Changes to a minibinder against PhnH

The target is alpha-D-ribose 1-methylphosphonate 5-triphosphate synthase subunit PhnH from Alphaproteobacteria.

Target sequence: MKIEIDQRGADRIHEDQRAFRRLLEAFSYPGKVVVLAEGQAAHAVVLSTLADTTTPLWIDESFADIRDRAVAARWPMADRASCTFALCRGEMLDRIDVFPKGTPADPHLSATVIAEVTGLSGGAALNLSGPGIGPGARTFAPLGLPAAFLAQWTCNNAAYPLGIDLILTAGDRCACLPRSVRLEISDVRSR

Starting binder sequence: MSEEEERYKQAKEVLRFLIKNSYRLLAKNADESMEKLFKLGKDFLDGKITLEEFMDEAERVLEEN

Structure prediction before any mutation:
Amino acid sequence: MKIEIDQRGADRIHEDQRAFRRLLEAFSYPGKVVVLAEGQAAHAVVLSTLADTTTPLWIDESFADIRDRAVAARWPMADRASCTFALCRGEMLDRIDVFPKGTPADPHLSATVIAEVTGLSGGAALNLSGPGIGPGARTFAPLGLPAAFLAQWTCNNAAYPLGIDLILTAGDRCACLPRSVRLEISDVRSR
Amino acid sequence: MSEEEERYKQAKEVLRFLIKNSYRLLAKNADESMEKLFKLGKDFLDGKITLEEFMDEAERVLEEN
């Protein structure tokens, strides 16, 4: 592994490796909030980390500057129904069912949806269960999800092994929800 | 393609594989298998194993689950 070709190359390699490690960590601990690159928009860092010229992208018009850069870099654009990666605002998660969920033969051909929300704290508290989530309670309280989100996510879970995987971003932070993670409103006290 | 560019592309491939295939971890030992799988990802990023070694071992972990 070459890590010190020159100062610009070394800085780039360390920054890229940090983003990969942090995103890997977020997927291995669903609901855990990580910072991929301090001070940089997490939705842009996630997209550049995961996508390239071989992955069909759907990018909502509210991210027109990112979409324009991806088009200029000749990244393939696709409709919501045929994308490998999607970038949108969290409000559009009232219709998770519009994204590809894979096929019975190839469940891995689903979309990974990157959705920008208002915050990864301060919303209604959710209890998480599933792989990578130990027996303890884990607090996850994203702010800015639409009212229909929980029902849509539950339908996504019910499609198993089909389904999308979700990456929520806010500022320089992200948290991941693989399709196997179940969410329930925290019932310590009725809200 | 430079060695840096190849390494960067391989890291994308490893991360995409983990994201797209984590749904396969639903057995009773899923927490242990998840830890093994993501440790393989870390070992690849640390340069301890090659992409081929990662893919072979990751598939074994997923098939055992």
């Amino acid at each position: 592994m070459k890590i010190e070709i020159d100062q610009r190359g070394a800085d780039r390699i360390h920054e890229d490796q940090r983003a990969f490690r942090r995103l890997l960590e977020a997927f291995s601990y669903p609901g855990k909030v990580v910072v991929l690159a301090e001070g940089q928009a997490a939705h842009a860092v996630v997209l550049s980390t995961l996508a390239d010229t071989t992955t069909p992208l759907w990018i909502d018009e509210s991210f027109a500057d990112i979409r324009d850069r991806a088009v200029a870099a000749r990244w393939p654009m696709a409709d919501r129904a045929s994308c490998t990666f999607a970038l949108c605002r969290g409000e559009m998660l009232d219709r998770i069912d519009v994204f590809p969920k894979g096929t019975p033969a190839d469940p891995h051909l689903s979309a990974t949806v990157i959705a920008e929300v208002t915050g990864l704290s301060g919303g209604a508290a959710l209890n998480l269960s599933g792989p990578g989530i130990g027996p303890g309670a884990r607090t996850f309280a994203p702010l800015g999800l639409p009212a229909a989100f929980l029902a849509q996510w539950t339908c996504n879970n019910a499609a198993y092994p089909l389904g999308i995987d979700l990456i929520l971003t806010a500022g320089d932070r992200c948290a991941c929800l693989p399709r196997s993670v179940r969410l329930e409103i925290s019932d310590v006290r009725s809200r | 393609m430079s060695e840096e560019e190849e390494r960067y592309k391989q890291a994308k491939e490893v991360l995409r594989f983990l994201i797209k295939n984590s749904y396969r971890l639903l057995a009773k030992n899923a927490d242990e298998s998840m830890e093994k799988l993501f440790k393989l990802g870390k070992d690849f990023l640390d340069g301890k194993i090659t992409l081929e070694e990662f893919m072979d071992e990751a598939e074994r972990v997923l098939e055992e689950n």

All structures and outcomes here are computed predictions, and none has been tested experimentally.

1. The first candidate was L15→I, in the binder's first helix, where leucine sat against target F20, L23, L24 and L50. The binder bearing it was predicted to perform like the starting design, which stayed in place. Isoleucine reached the same residues, so this greasy patch seemed to accept either branching pattern at that size.

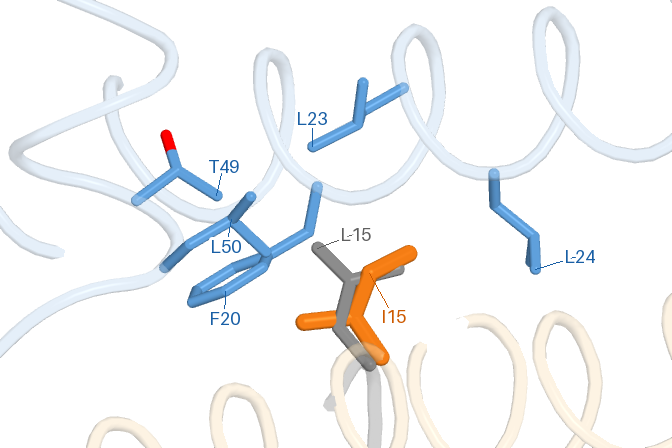
L15→I beside target F20, L23, L24, T49 and L50, with the old side chain gray, the new one orange and target residues blue. In every panel, a dashed line is a polar contact in that particular model; the text counts only contacts that most of the models share.

2. K42→F replaced a second-helix lysine that only grazed target R21 and L24. Checked in silico, it looked like a wash and was dropped. The ring lay against target R21, L24 and E25, but binder L15 lost touch with L24, so one contact may simply have been traded for another.

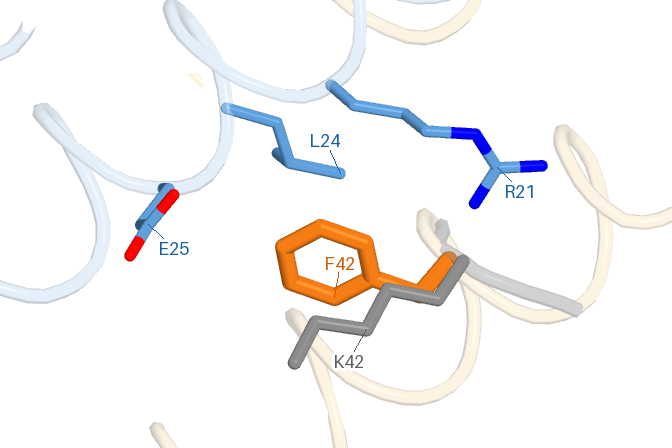
K42→F with target R21, L24 and E25.

3. R7→T changed a first-helix arginine that had no lasting contact with the target. Predicted binding held, and the starting design remained the best so far. Threonine did not engage the target either, which probably explains the indifference.

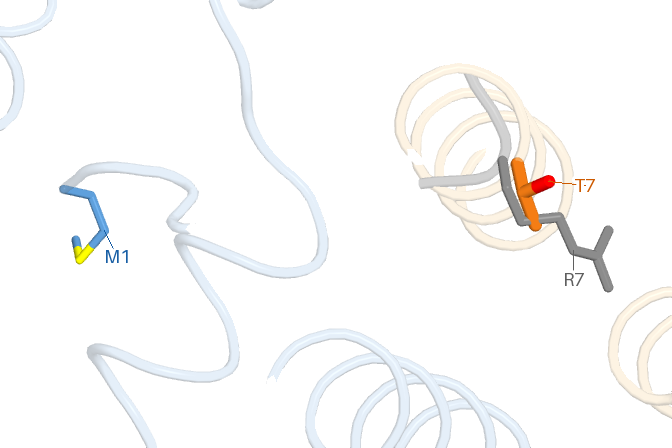
R7→T with target M1.

4. Y23→M came at the end of the first helix, where tyrosine rested against target P107, H108, Y160, P161 and R179, with a backbone hydrogen bond to Y160. The modelled effect was unfavorable, and tyrosine stayed. Methionine lost P161 but kept the rest, and small contacts appeared elsewhere, so the contacts offered no clear explanation.

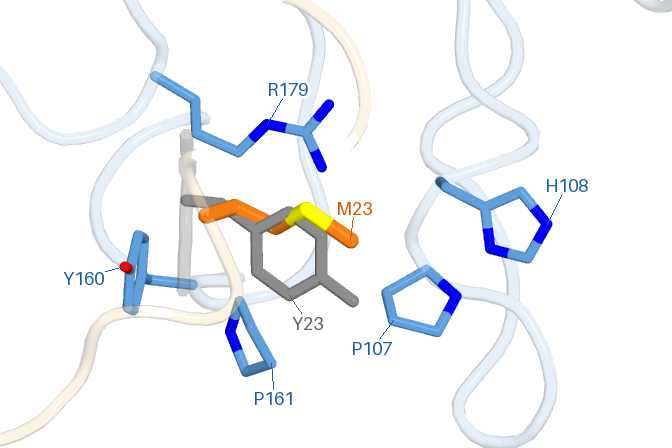
Y23→M with target P107, H108, Y160, P161 and R179.

5. M34→W replaced a second-helix methionine that just brushed target S28, P131 and G132. With it, the binder was predicted to bind more tightly, and this became the best design so far. Tryptophan settled against target F27, S28, P131, G132 and P178 and hydrogen-bonded to the S28 backbone. Its broad ring likely covered a surface that methionine had left underused, with the ring NH available as a donor.

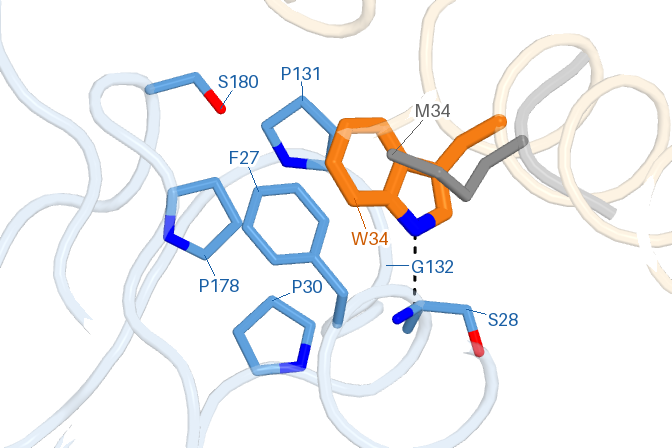
M34→W with target F27, S28, P30, P131, G132, P178 and S180.

6. Y23→A, made with W34 now in place, removed the ring lying against target P107, H108, P161 and R179. The variant was computed to perform on par with the best design so far and was not kept. Alanine retained the R179 contact and the backbone bond to target Y160, while binder K20 picked up H108. The ring therefore seemed dispensable here, and its loss alone is a poor explanation for the methionine result, although the backgrounds differed.

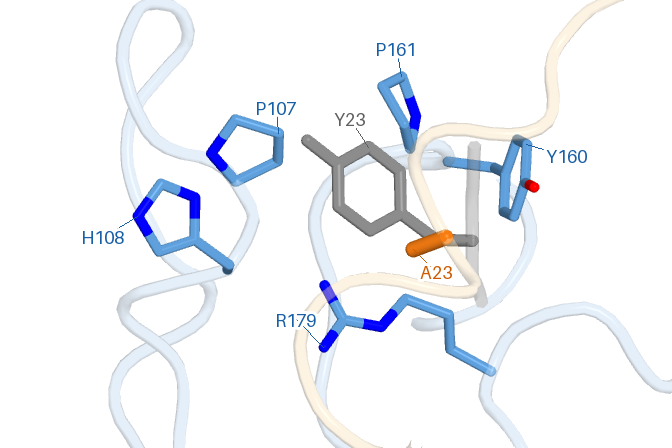
Y23→A with target P107, H108, Y160, P161 and R179.

7. E4→V altered a glutamate near the binder's N-terminus that touched target I13. The binder bearing it was predicted to match the best design so far, so E4 stayed. Valine also touched I13, but a greasier partner apparently added little at this edge of the interface.

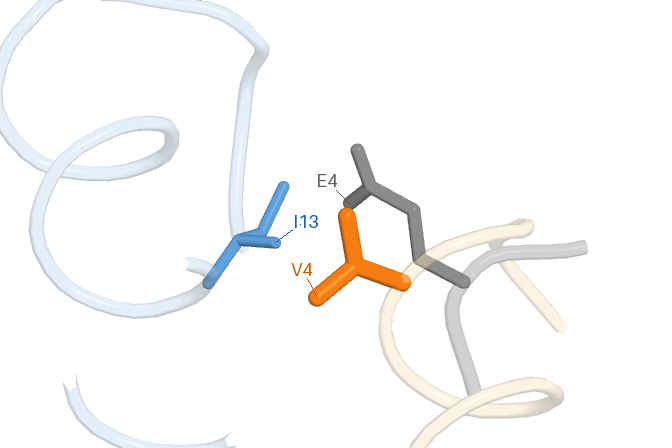
E4→V with target I13.

8. L15→F returned to the leucine among target F20, L23, L24 and L50. In silico it looked like a downgrade and was discarded. Phenylalanine met the same residues, but other contacts shifted, with binder K20 losing target F85 and its bond to the T84 backbone. Since isoleucine had been tolerated, the larger ring may have nudged the helix out of position.

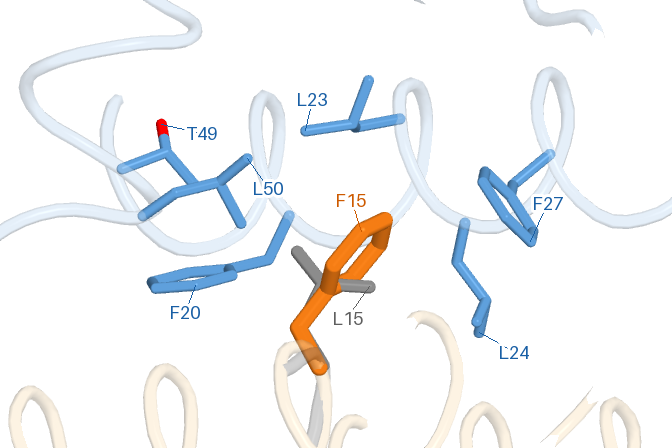
L15→F with target F20, L23, L24, F27, T49 and L50.

9. K12→F replaced a first-helix lysine that lay along target F20, T49, L50 and D52 and hydrogen-bonded to the backbone of S48 and A51. Predicted binding worsened sharply, so lysine stayed. Phenylalanine kept the surface contacts but neither hydrogen bond, and binder Y8 and K20 lost their bonds to the backbone of target S48 and T84, respectively. The lysine's amino group probably suited the carbonyls exposed where this target helix ends.

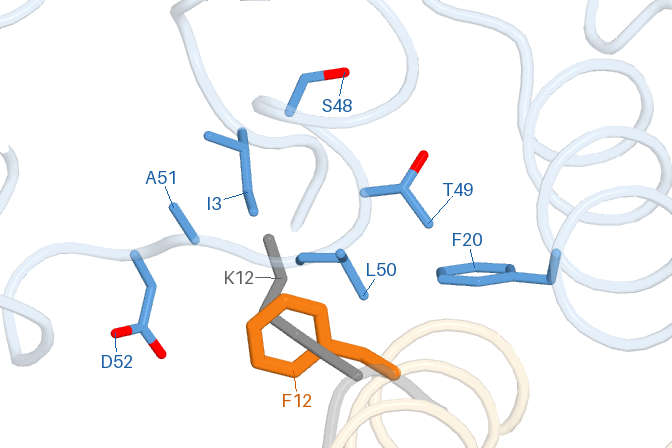
K12→F with target I3, F20, S48, T49, L50, A51 and D52.

10. K12→Y changed the same lysine, with its bonds to the backbone of target S48 and A51. The computed effect was strongly unfavorable, and this too was dropped. Tyrosine did hydrogen-bond, to the target's A51 and D52 backbone and the D52 side chain, yet the S48 bond was gone and binder Y8 and K20 suffered the same losses. Both aromatic results suggest that the site needs a slim, positively charged side chain, and that hydrogen bonding alone is not enough.

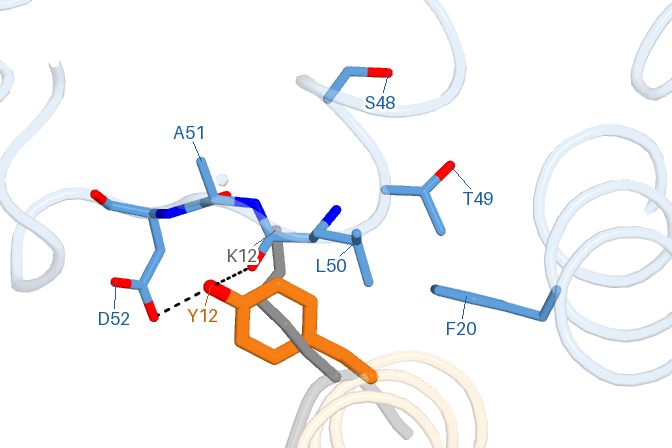
K12→Y with target F20, S48, T49, L50, A51 and D52.

11. W34→R replaced the tryptophan that covered target F27, S28, P131, G132 and P178 and bonded to the S28 backbone. With it, the binder was expected to bind less tightly, so W34 was retained. Arginine hydrogen-bonded to the backbone of target F27 and S28, but kept close surface contact only with S28 and G132. Together with methionine, this pointed to broad ring packing as tryptophan's main advantage.

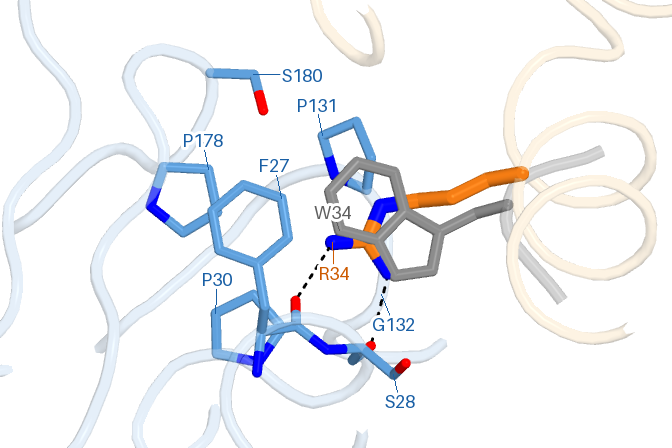
W34→R with target F27, S28, P30, P131, G132, P178 and S180.

12. Y8→Q changed a first-helix tyrosine that touched target D16 and F20 and bonded to the S48 backbone. The variant was predicted to perform on par with the best design so far and was left behind. Glutamine gave up F20 and S48 but hydrogen-bonded to D16, which may have compensated.

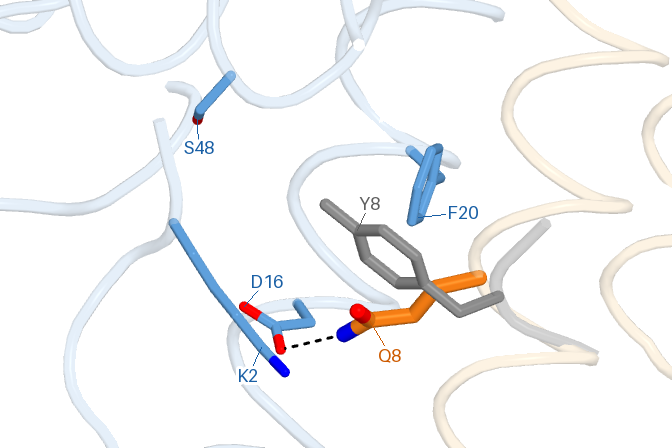
Y8→Q with target K2, D16, F20 and S48.

13. D46→W replaced a second-helix aspartate that formed a salt bridge with target R21. The binder bearing it performed like the best design so far in the model, and D46 stayed. Tryptophan leaned against R21, while binder L45 lost its backbone bond to that arginine. Either the ring made up for those losses or they mattered little.

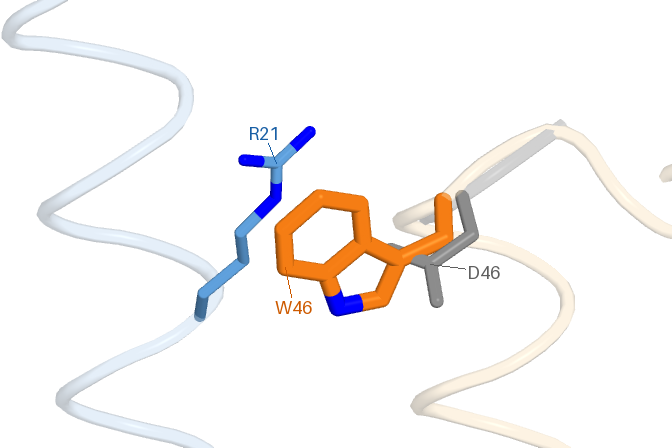
D46→W with target R21.

14. E4→S revisited the glutamate beside target I13. Computationally it came out even and was not adopted. Serine still touched I13, and with charged, greasy and small polar residues all alike, this position seemed to contribute little.

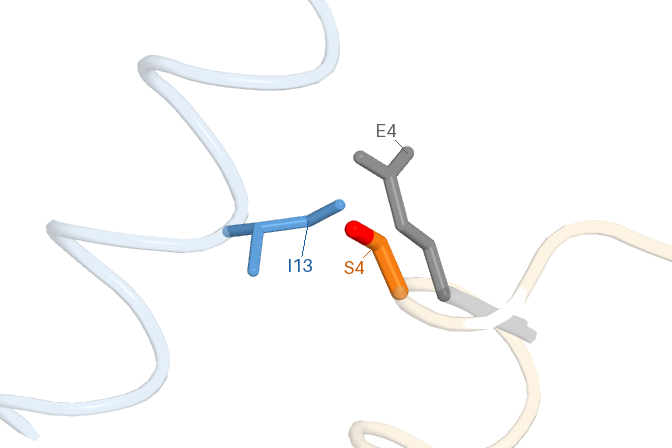
E4→S with target I13.

15. K20→E reversed the charge of a first-helix lysine that touched target F85 and hydrogen-bonded to T112 and the backbone of T84 and S110. Predicted binding held, and lysine was kept. Glutamate lost all of these and only skimmed target H108, while binder R16 gained contact with target L50. The lysine's network was apparently worth less than it looked, which also makes its disruption a doubtful cause of the setbacks at positions 12 and 15.

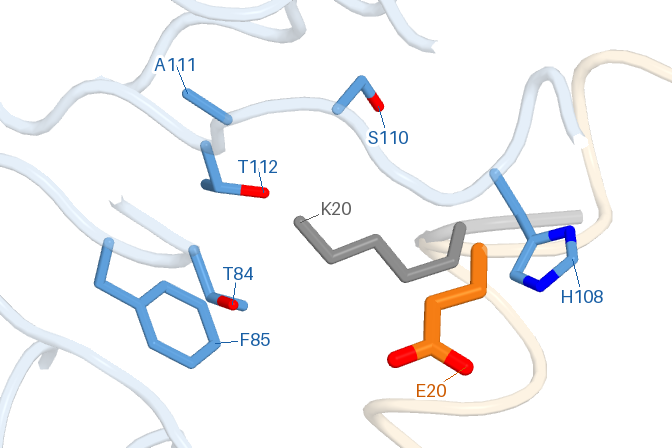
K20→E with target T84, F85, H108, S110, A111 and T112.

16. F38→N replaced a second-helix phenylalanine resting on target L24, F27 and S28. The modelled effect was unfavorable, so F38 stayed. Asparagine reached only S28, and binder W34 lost both its bond to the target's S28 backbone and its P178 contact. The phenylalanine probably covered a hydrophobic patch while also holding the tryptophan in position.

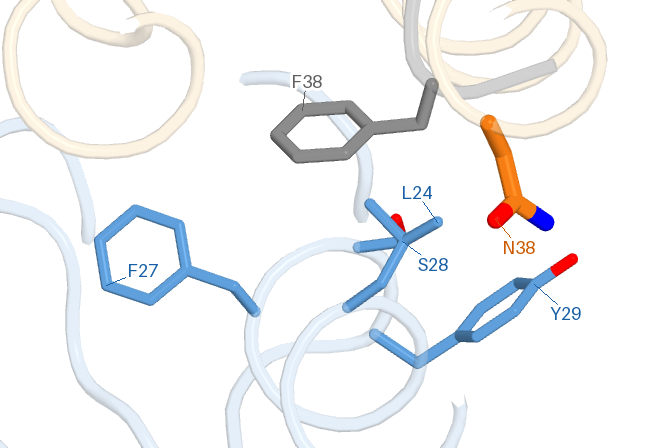
F38→N with target L24, F27, S28 and Y29.

17. A27→G changed an alanine in the loop between the binder's helices, with no persistent target contact. With it, the binder was predicted to bind more tightly, making this the best design so far. Glycine made no contact either. Binder L26 gained contact with target Y160 as binder L25 lost its backbone bond there, but neutral candidates had shown that same swap, so it does not explain the gain. Glycine may have eased the turn by allowing backbone angles that alanine disfavors.

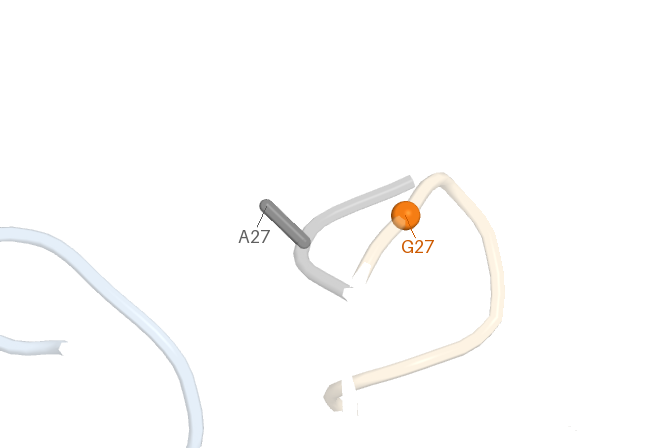
A27→G, with no target residue close enough to be drawn.

18. D46→N, made with W34 and G27 in place, removed the charge from the aspartate paired with target R21. The variant was computed to perform on par with the best design so far and was not kept. Asparagine hydrogen-bonded to R21 instead, and, as with tryptophan, the salt bridge seemed optional.

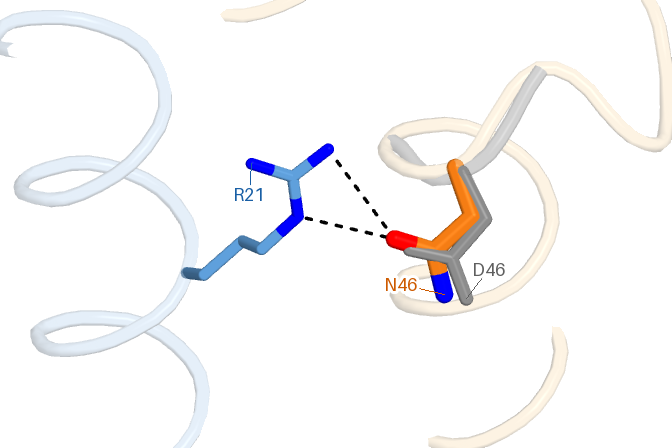
D46→N with target R21.

The best design overall carried M34→W/A27→G and was predicted to bind far better than the start, with a confidently modelled interface.

Final binder sequence: MSEEEERYKQAKEVLRFLIKNSYRLLGKNADESWEKLFKLGKDFLDGKITLEEFMDEAERVLEEN

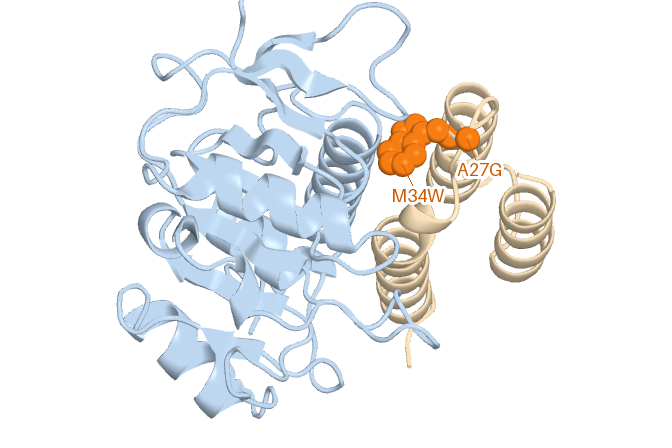
The final complex, with the target pale blue, the binder pale orange and the side chains that differ from the start as orange spheres.

For this target, the predictions favor an interface carried by binder positions 12, 15, 34 and 38. They favor lysine at 12, against the backbone of target S48 and A51, and leucine or isoleucine at 15, in the patch formed by target F20, L23, L24 and L50. On the second helix they favor tryptophan at 34, spanning target F27, S28, P131 and P178, supported by phenylalanine at 38 over target L24 and F27. Glycine is preferred at loop position 27, probably for the binder's own shape.

They argue against aromatics at 12 above all, and against phenylalanine at 15, arginine at 34, asparagine at 38 and methionine at 23, although alanine was tolerated there. Positions 4, 7, 8, 20, 42 and 46 accepted the single changes tried, so even a convincing salt bridge or hydrogen-bond network did not always translate into predicted binding.